The target was the PIN domain-containing protein from Pediococcus, though the sequence used may be only one domain of it.

Target sequence: MTKKVNPEVIKYWNNENILVDTNIWLYIYGPEYVDAPKKYSNTFFNMLENGANFYWNFSIISEFINRSTRLSYAAYLKSEGHLREEFDYKRNYRPTQHFKEHYDQAISDIQEILKIATVVQTSKESIENSVNHLSMLDFNDDIIIKDSLINNLNIFTADRDYLSYPDENLKIYCI

The binder was a 74-residue minibinder. Starting binder sequence: SILKIYFDLLDQAKTEEEIEEVFEIVVKYLRDDGYDEDADELEEVYREHGFNKRVFLRAVKRILAKELWKGRQR

Predicted complex (target, then binder):
């Protein structure tokens, strides 16, 4: 099983290389509708201030923008009183000014994150390992794990599902 | 660490008047410490969204991350 480590009790990170999962990025940069537990924000800022090196891959970047805009859609439905079955995301929401504004903000957030995090390029090996040895996690999470293992990265995530992955070499910072 | 204090002050504010007071404090400290571009960003957020606490918290989080990263590069 993976090694769970509570990052709240660690002050000094000494150039530790950490692949930061989408849910953490959403807690810091996500739209105003995201309720971010203070423990994750505090840990993120402590890591950044005290020597952690942050990484993300294409799967995390793609998920960040998709989840940001889906959260904006849900908020729009609620504020305008639309039912999901009567106001389609692609046909009705994406043409709105509300979508355009929130999409542009998510792009700006990605631009800011690119300044403080290194992009891990997903290799053919990571993809092959995922399709040949798929875990019970969803495919994007499996790619994140394989990129982490191949590049010798530890993972910071709020998703406890990573703890069930059967690999003793995978260290998970989870609260 | 002083920027973390700004984040905590805004997070604790509950009324529109408290949010306005914290906004003024944060902008003043940013300008006094030489972070004029960040202060300009917060003032633009105010012009567009008023005293929306969640929008201010989001802006302050982004500024905090940026300034902590800059502090590491010195």
């Amino acid at each position: 099983m993976t090694k769970k480590v509570n990052p709240e009790v660690i002050k000094y990170w000494n150039n530790e290389n950490i692949l930061v999962d989408t849910n953490i990025w959403l807690y810091i940069y996500g739209p105003e509708y995201v309720d971010a537990p203070k423990k994750y924000s505090n840990t993120f800022f402590n890591m950044l201030e005290n020597g952690a090196n942050f990484y993300w891959n294409f799967s995390i970047i793609s998920e960040f923008i998709n989840r940001s805009t889906r959260l904006s859609y849900a908020a729009y439905l609620k504020s305008e009183g639309h039912l999901r079955e009567e106001f389609d995301y692609k046909r009705n929401y994406r043409p709105t000014q509300h979508f355009k504004e929130h999409y542009d903000q998510a792009i700006s957030d990605i631009q800011e994150i690119l300044k403080i995090a290194t992009v891990v390029q997903t290799s053919k090996e990571s993809i092959e390992n995922s399709v040949n040895h798929l875990s019970m996690l969803d495919f994007n999470d499996d790619i994140i794990i394989k990129d982490s293992l191949i590049n010798n990265l530890n993972i910071f995530t709020a998703d406890r599902d990573y703890l069930s992955y059967p690999d003793e070499n995978l260290k998970i910072y989870c609260i | 660490s002083i920027l973390k204090i700004y984040f905590d002050l805004l997070d604790q504010a509950k009324t529109e008047e408290e949010i306005e007071e914290v906004f003024e404090i944060v902008v003043k400290y940013l300008r006094d410490d030489g972070y004029d571009e960040d202060a300009d960003e917060l003032e633009e957020v105010y012009r567009e969204h008023g005293f929306n606490k969640r929008v201010f918290l989001r802006a302050v989080k982004r500024i905090l991350a940026k300034e902590l990263w800059k502090g590491r590069q010195r």

Every structure and every change in binding reported here was computed by a model judging predicted interfaces; nothing was measured.

The first round made four mutations in the binder's helix 4: Arg58 to Lys, Lys61 to Pro, Leu64 to Ile and Leu68 to Asn. Carrying them, the binder was probably a much weaker one than the best design so far, which stayed as it was. Arg58 had paired with target Asp109 and hydrogen-bonded to the backbone of Tyr29 and Gly30. Lys61 had reached the backbone of Tyr27, while Leu64 and Leu68 lay against Phe45. The variant's own contacts could not be modelled reliably. Proline disrupts helices, which may have contributed, but the four changes cannot be separated.

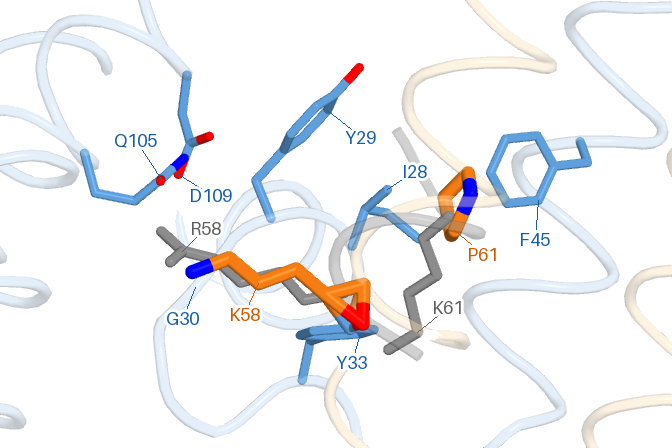
Arg58 to Lys and Lys61 to Pro in the binder, with the old side chains gray, the new ones orange and target residues including Tyr29, Phe45 and Asp109 blue. Dashes in these pictures mark polar contacts in a single prediction; the text follows the consensus of the predictions, so the two can differ.

Engineered into the best design so far, the mutations Lys4 to Leu, Asp8 to Glu, Arg62 to Ile and Arg72 to Lys were predicted to loosen binding to the target greatly, and none was kept. On helix 1, Lys4 had hydrogen-bonded to target Asn42 and Asp8 had paired with Lys38. On helix 4, Arg62 had paired with Asp109, and Arg72 had bonded to Asn53 and to the backbone of Leu48 and Ala52. No trustworthy new contacts emerged. Isoleucine cannot replace arginine's charge, a likely part of the loss.

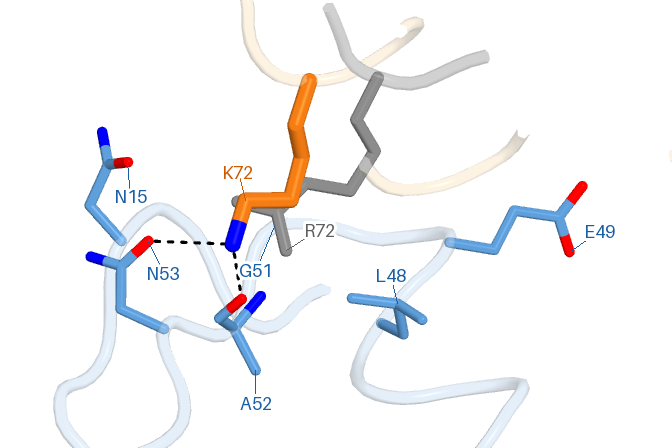
Arg72 to Lys in the binder, beside target residues Leu48, Glu49, Ala52 and Asn53.

In simulations of the complex, the variant with Arg54 to Ile and Trp69 to Ile was predicted to bind far less favorably than the best design so far, which was retained. Arg54, on helix 4, had formed a salt bridge with target Asp35 and hydrogen bonds to the backbone of Glu32 and Tyr33. Trp69, further along, had bonded to the backbone of Lys115 and covered Ile116. The replacement contacts were left unresolved. Isoleucine has no charge to offer Asp35, which probably hurt, though the tryptophan change came with it.

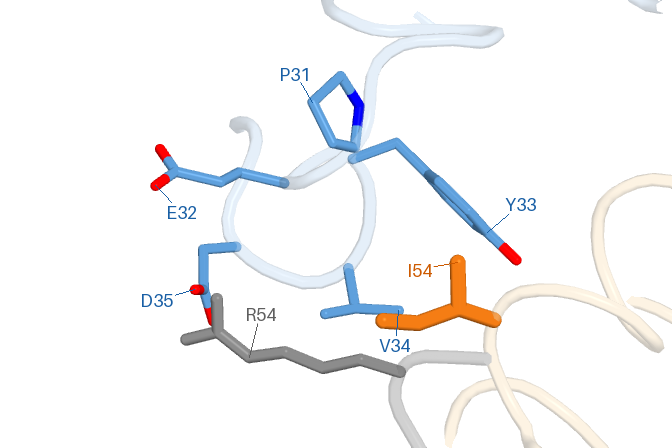
Arg54 to Ile in the binder, shown with target residues Glu32, Tyr33 and Asp35.

Here was the call for Asp11 to Glu with Leu68 to Ala: predicted binding was down, and the best design so far was unchanged. Asp11 on helix 1 had paired with target Lys38, and glutamate kept that negative charge. Leu68 on helix 4 had rested on Phe45, Leu48 and Glu49. The model gave no dependable picture of either new side chain. Alanine is smaller than leucine and may have covered less of that surface, but this round did not isolate it.

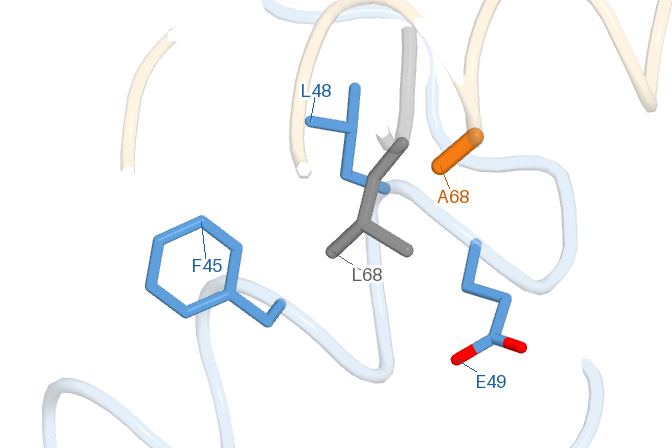
Leu68 to Ala in the binder, near target residues Phe45, Leu48 and Glu49.

The read on Arg54 to Leu with Arg72 to Gln: probably a large loss in affinity, so neither mutation was carried forward. These positions lie toward opposite ends of helix 4. Arg54 had served target Asp35 and the backbone of Glu32 and Tyr33; Arg72 had served Asn53 and the backbone of Leu48 and Ala52. How the new residues sat remained uncertain. Both replacements gave up a positive charge, which plausibly weakened the interface, with the shares unknown.

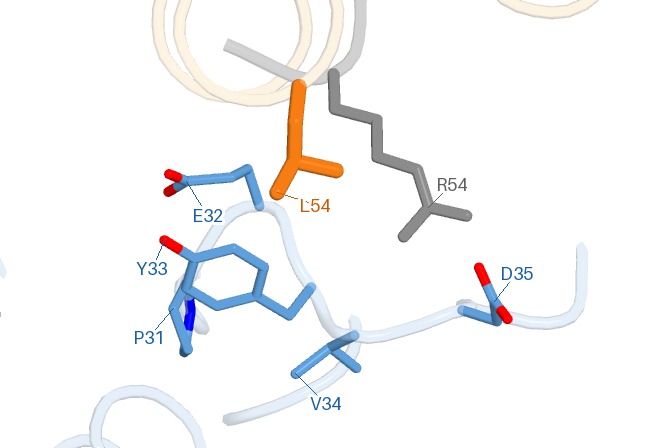
Arg54 to Leu in the binder, laid onto the earlier design's pose beside target residues Glu32, Tyr33 and Asp35.

Carrying Lys4 to Ser and Ala65 to Asp, the binder was probably far weaker than the best design so far, which stood. Lys4 had hydrogen-bonded to target Asn42 from helix 1. Ala65, on helix 4, had made only slight contact with Tyr29, Phe45 and Leu48. The modelled complex was too uncertain to show what replaced these contacts. Aspartate put a charge beside largely nonpolar side chains, a possible cost, but the serine change was tested at the same time.

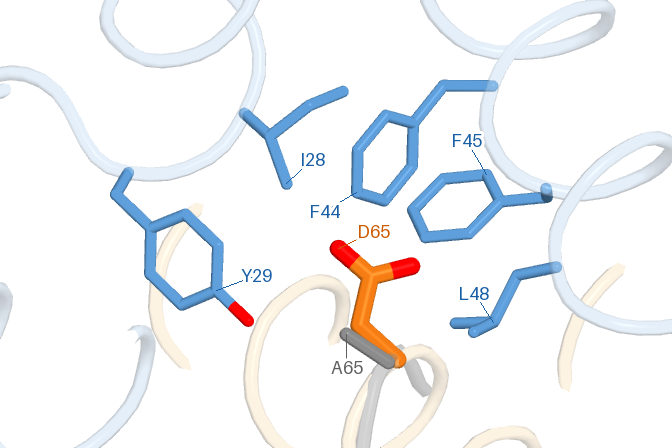
Ala65 to Asp in the binder, laid onto the earlier design's pose near target residues Tyr29, Phe45 and Leu48.

Engineered into the best design so far, the mutations Asp11 to Gln, Arg54 to Tyr, Leu64 to Trp and Arg72 to Tyr were predicted to loosen binding severely, and all four were dropped. Asp11 had paired with target Lys38, Arg54 with Asp35. Leu64 had lain on Phe45, and Arg72 had held the Leu48 to Asn53 stretch through several hydrogen bonds. Their successors had no clear modelled placement. Three charged side chains became neutral at once, a likely contributor, and tryptophan is much bulkier than leucine.

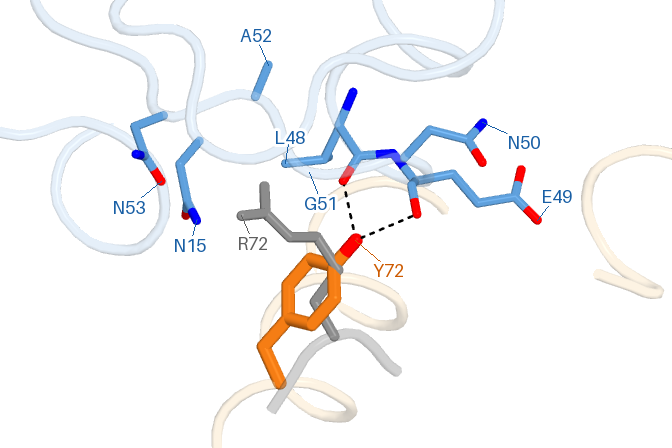
Arg72 to Tyr in the binder, with target residues Leu48, Glu49, Ala52 and Asn53.

In simulations of the complex, the variant with Arg54 to Leu, Arg58 to Trp, Lys61 to Tyr and Leu64 to Ile was predicted to bind less favorably than the best design so far, which was kept. All four positions are on helix 4. The two arginines had paired with target Asp35 and Asp109, Lys61 had hydrogen-bonded to the backbone of Tyr27, and Leu64 had touched Phe45. What the newcomers did was not resolved. Losing both arginine charges probably mattered, though no single mutation can be blamed.

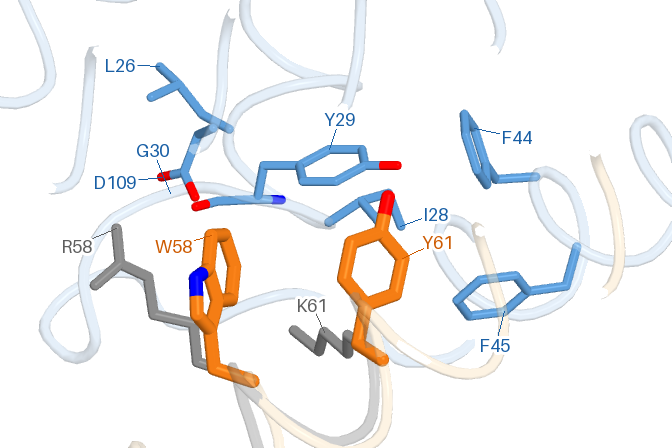
Arg58 to Trp and Lys61 to Tyr in the binder, laid onto the earlier design's pose with target residues Ile28, Tyr29, Phe45 and Asp109.

Here was the call for Arg54 to Asn, Arg58 to Pro, Lys61 to Tyr and Arg62 to Lys: predicted binding was sharply down, and the best design so far held its place. Arg58 and Arg62 had both paired with target Asp109, and Arg62 had also covered Tyr29. Arg54 had reached Asp35, and Lys61 the backbone of Tyr27. The new interface was too ill-defined to read. Proline within helix 4 may have disturbed its shape, but three other changes accompanied it.

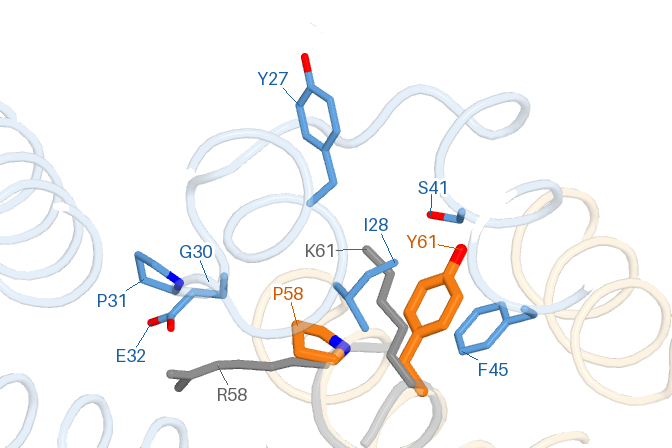
Arg58 to Pro and Lys61 to Tyr in the binder, laid onto the earlier design's pose around target residues Tyr27, Gly30, Ser41 and Phe45.

The read on Arg62 to His with Ala65 to Lys: probably a large loss in affinity, with the best design so far left intact. Arg62 had lain against target Tyr29 and paired with Asp109, while Ala65 had grazed Tyr29, Phe45 and Leu48. No firm contacts could be assigned to histidine or lysine. Lysine is far larger than alanine and may have crowded this part of helix 4, although the loss of Arg62 could equally have contributed.

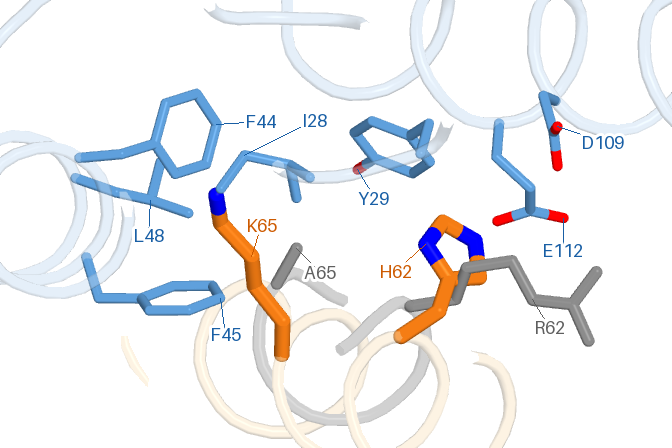
Arg62 to His and Ala65 to Lys in the binder, laid onto the earlier design's pose near target residues Tyr29, Phe45 and Asp109.

Carrying Lys61 to Leu and Leu64 to Thr, the binder was probably much weaker than the best design so far, which was not replaced. Lys61 had hydrogen-bonded to the backbone of target Tyr27 while lying along Ile28 and Phe45. Leu64, one turn further on, had also covered Phe45. The variant's contacts stayed undetermined. Leucine's side chain cannot form the hydrogen bond lysine made, and threonine is less greasy than leucine; either could have contributed.

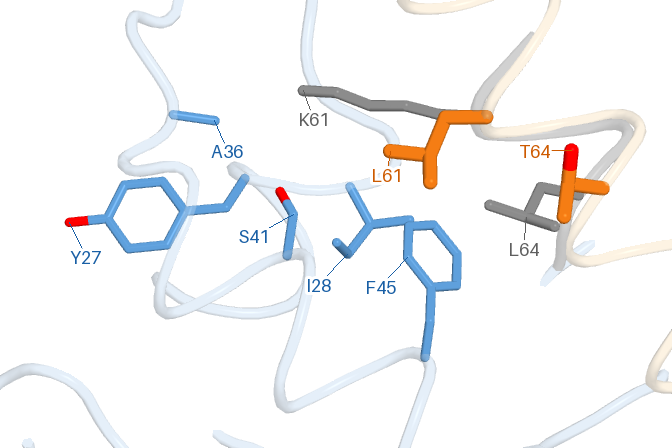
Lys61 to Leu and Leu64 to Thr in the binder, laid onto the earlier design's pose beside target residues Tyr27, Ile28 and Phe45.

Engineered into the best design so far, the mutations Phe7 to Tyr, Leu64 to Tyr and Lys66 to Asn were predicted to loosen binding strongly, and they were set aside. Phe7 on helix 1 had made minor contact with target Lys38, and Lys66 on helix 4 had just reached Glu112. Leu64 had the more substantial role, against Phe45. The new arrangement could not be pinned down. Tyrosine's larger, more polar side chain may have suited Leu64's place poorly, but that was not tested alone.

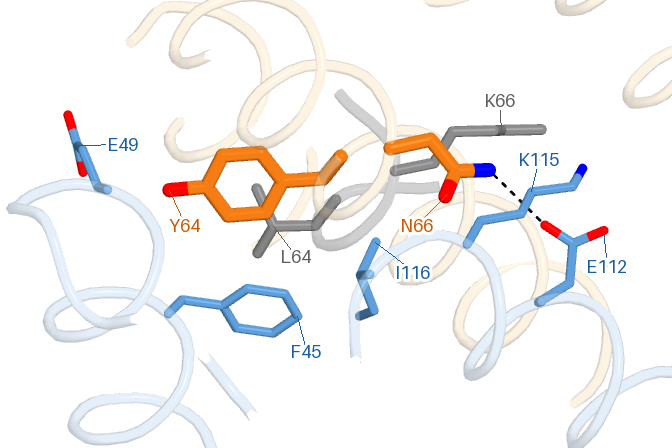
Leu64 to Tyr and Lys66 to Asn in the binder, with target residues Phe45, Glu112 and Ile116.

In simulations of the complex, the variant with Lys4 to Phe and Val55 to Arg was predicted to bind more favorably than the best design so far and took its place. Lys4 had hydrogen-bonded to target Asn42; Phe4 instead lay against Phe45. Val55, previously without a steady contact, became an arginine that covered and paired with Glu32. Phe7 also gained contact with Ser41, while Asp11 lost its salt bridge with Lys38. The new aromatic contact and the opposite charges offer a reasonable explanation, shared between the two mutations.

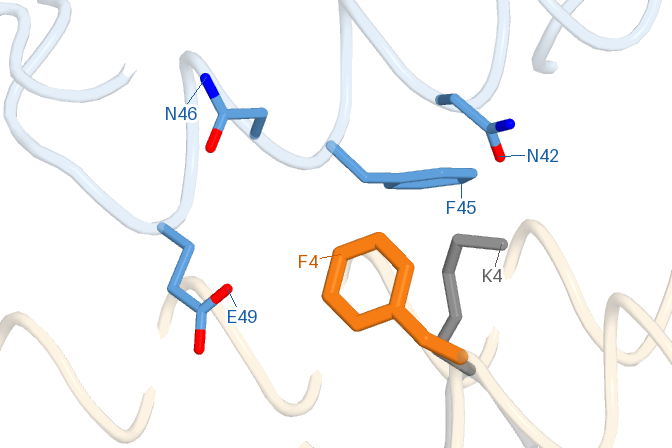
Lys4 to Phe in the binder, near target residues Asn42, Phe45 and Asn46.

Here was the call for Asp11 to Gln, Gln12 to Asp and Arg74 to Gln: predicted binding was up, and all three mutations were carried forward. Residues 11 and 12 had only brushed target Lys38. Gln11 now lay against it and hydrogen-bonded to Ser41 and Asn42, while Asp12 formed a salt bridge with it. Residue 74 had no steady contact before or after. Phe4 also gained contact with Asn42 and Asn46, and Ser1's backbone bonded to Glu49, though Arg54 lost its contacts with Glu32 and Asp35. The new polar contacts on helix 1 probably outweighed that loss.

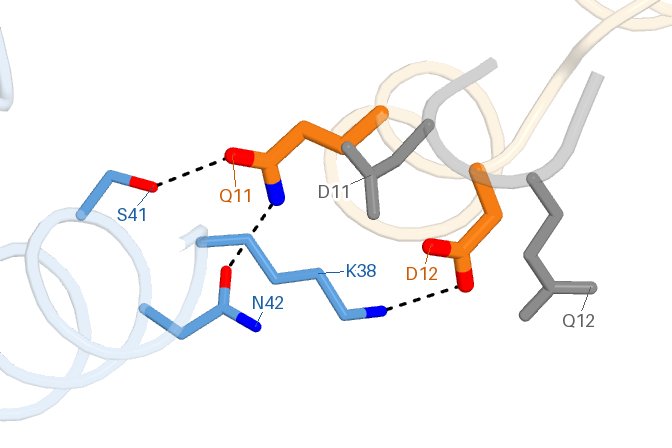
Asp11 to Gln and Gln12 to Asp in the binder, beside target residues Lys38, Ser41 and Asn42.

The read on Lys61 to Tyr with Leu64 to Phe: probably a loss in affinity, so the best design so far remained. Lys61 had hydrogen-bonded to the backbone of target Ile28 and lain on Tyr29 and Phe45. Tyr61 bonded to Ser41 instead and covered Ile28 and Phe45. Phe64 touched Phe45 less than Leu64 had. Asp8 lost its hydrogen bond to Asn42, although Arg54 and Arg55 regained contact with Glu32. Leucine's smaller side chain may simply have fitted better at 64, but the pair was not separated.

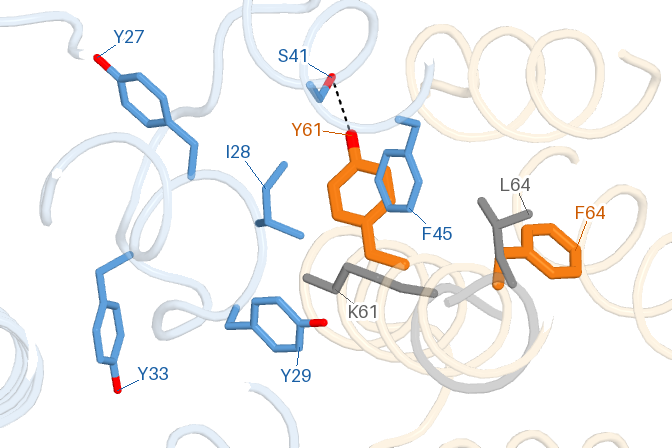
Lys61 to Tyr and Leu64 to Phe in the binder, with target residues Ile28, Tyr29, Ser41 and Phe45.

Carrying Lys61 to Tyr and Arg62 to Lys, the binder was probably far weaker than the best design so far, which was retained. Tyr61 again exchanged the backbone hydrogen bond to target Ile28 for one with Ser41. Arg62 had lain on Glu112; Lys62 turned to Tyr29 and paired with Asp109. Phe4 lost contact with Asn42 and Asn46, and Ser1's backbone bond to Glu49 disappeared. Those losses fit a weaker predicted interface, but the contacts do not explain why the predicted drop was so large.

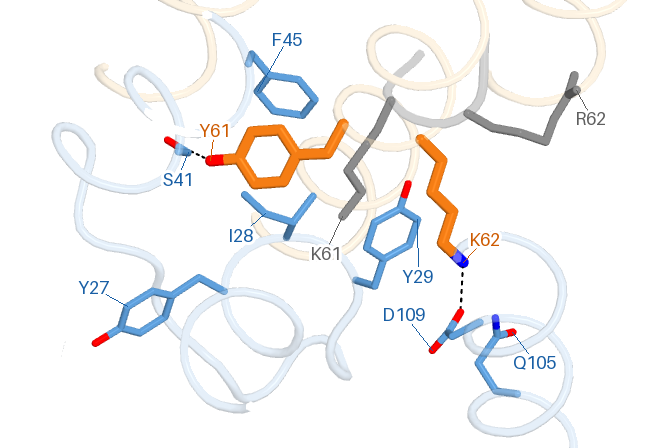
Lys61 to Tyr and Arg62 to Lys in the binder, near target residues Ile28, Ser41, Phe45 and Asp109.

Engineered into the best design so far, the mutations Asp8 to Lys, Val22 to Ala, Asp33 to Asn and Glu48 to Lys were predicted to tighten binding to the target, and all four were adopted. Asp8 had paired with target Lys38 and hydrogen-bonded to Asn42; Lys8 only skimmed Asn42. The other three positions had no steady target contact before or after. Arg54 recovered its salt bridge with Asp35, and Arg55 its contacts with Glu32, while Phe4 and Gln11 each lost a contact. The direct contacts of the mutated residues do not account for the predicted gain.

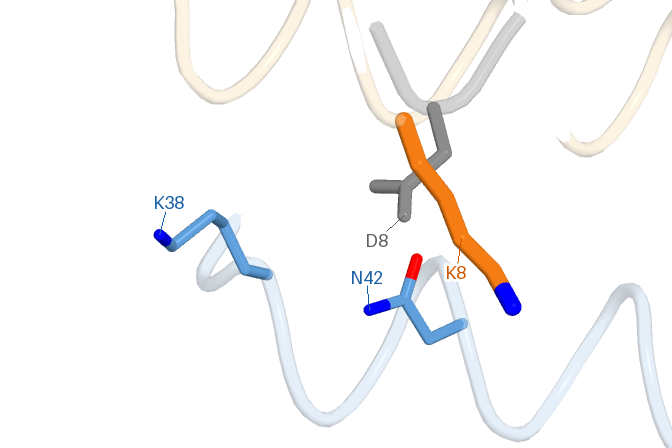
Asp8 to Lys in the binder, beside target residues Lys38 and Asn42.

That last variant was the overall best, predicted to bind far better than the starting design.

Final binder sequence: SILFIYFKLLQDAKTEEEIEEAFEIVVKYLRDNGYDEDADELEEVYRKHGFNKRRFLRAVKRILAKELWKGRQQ

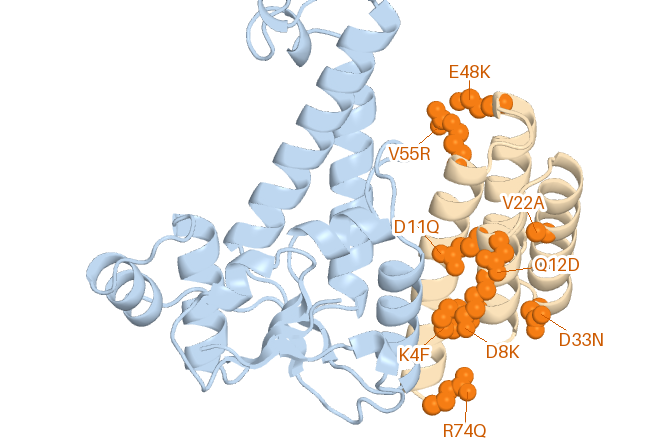
The whole final complex, with the target pale blue, the binder pale orange and the side chains that differ from the start shown as orange spheres.

For this target, the predictions favor a binder whose helix 4 carries several well-placed positive charges. Arg54 faces target Asp35, Arg55 faces Glu32, Arg58 faces Asp109, and Arg62 faces Asp109 and Glu112. Arg72 hydrogen-bonds to Asn53 and to the backbone of Leu48 and Ala52. Every replacement tried at 54, 58, 62 or 72 came in a losing group, including lysine at the last three, so positive charge alone may not suffice.

Around target Phe45, the predictions favor leucine at 64 and 68 and lysine at 61, whose side chain also reaches the backbone of Tyr27. Larger, smaller or more polar substitutes there all appeared in losing combinations. Trp69, over Ile116, and the small Ala65 also look worth keeping, on thinner evidence.

On helix 1, Phe4 suits Phe45, while Gln11 and Asp12 suit Lys38 and its neighbor Asn42. Asp8's salt bridge proved dispensable in a winning group. The main things to avoid are proline within helix 4 and uncharged side chains in place of its contacting arginines. Because mutations were always tested together, these remain preferences of the predictions, not proven effects of single residues.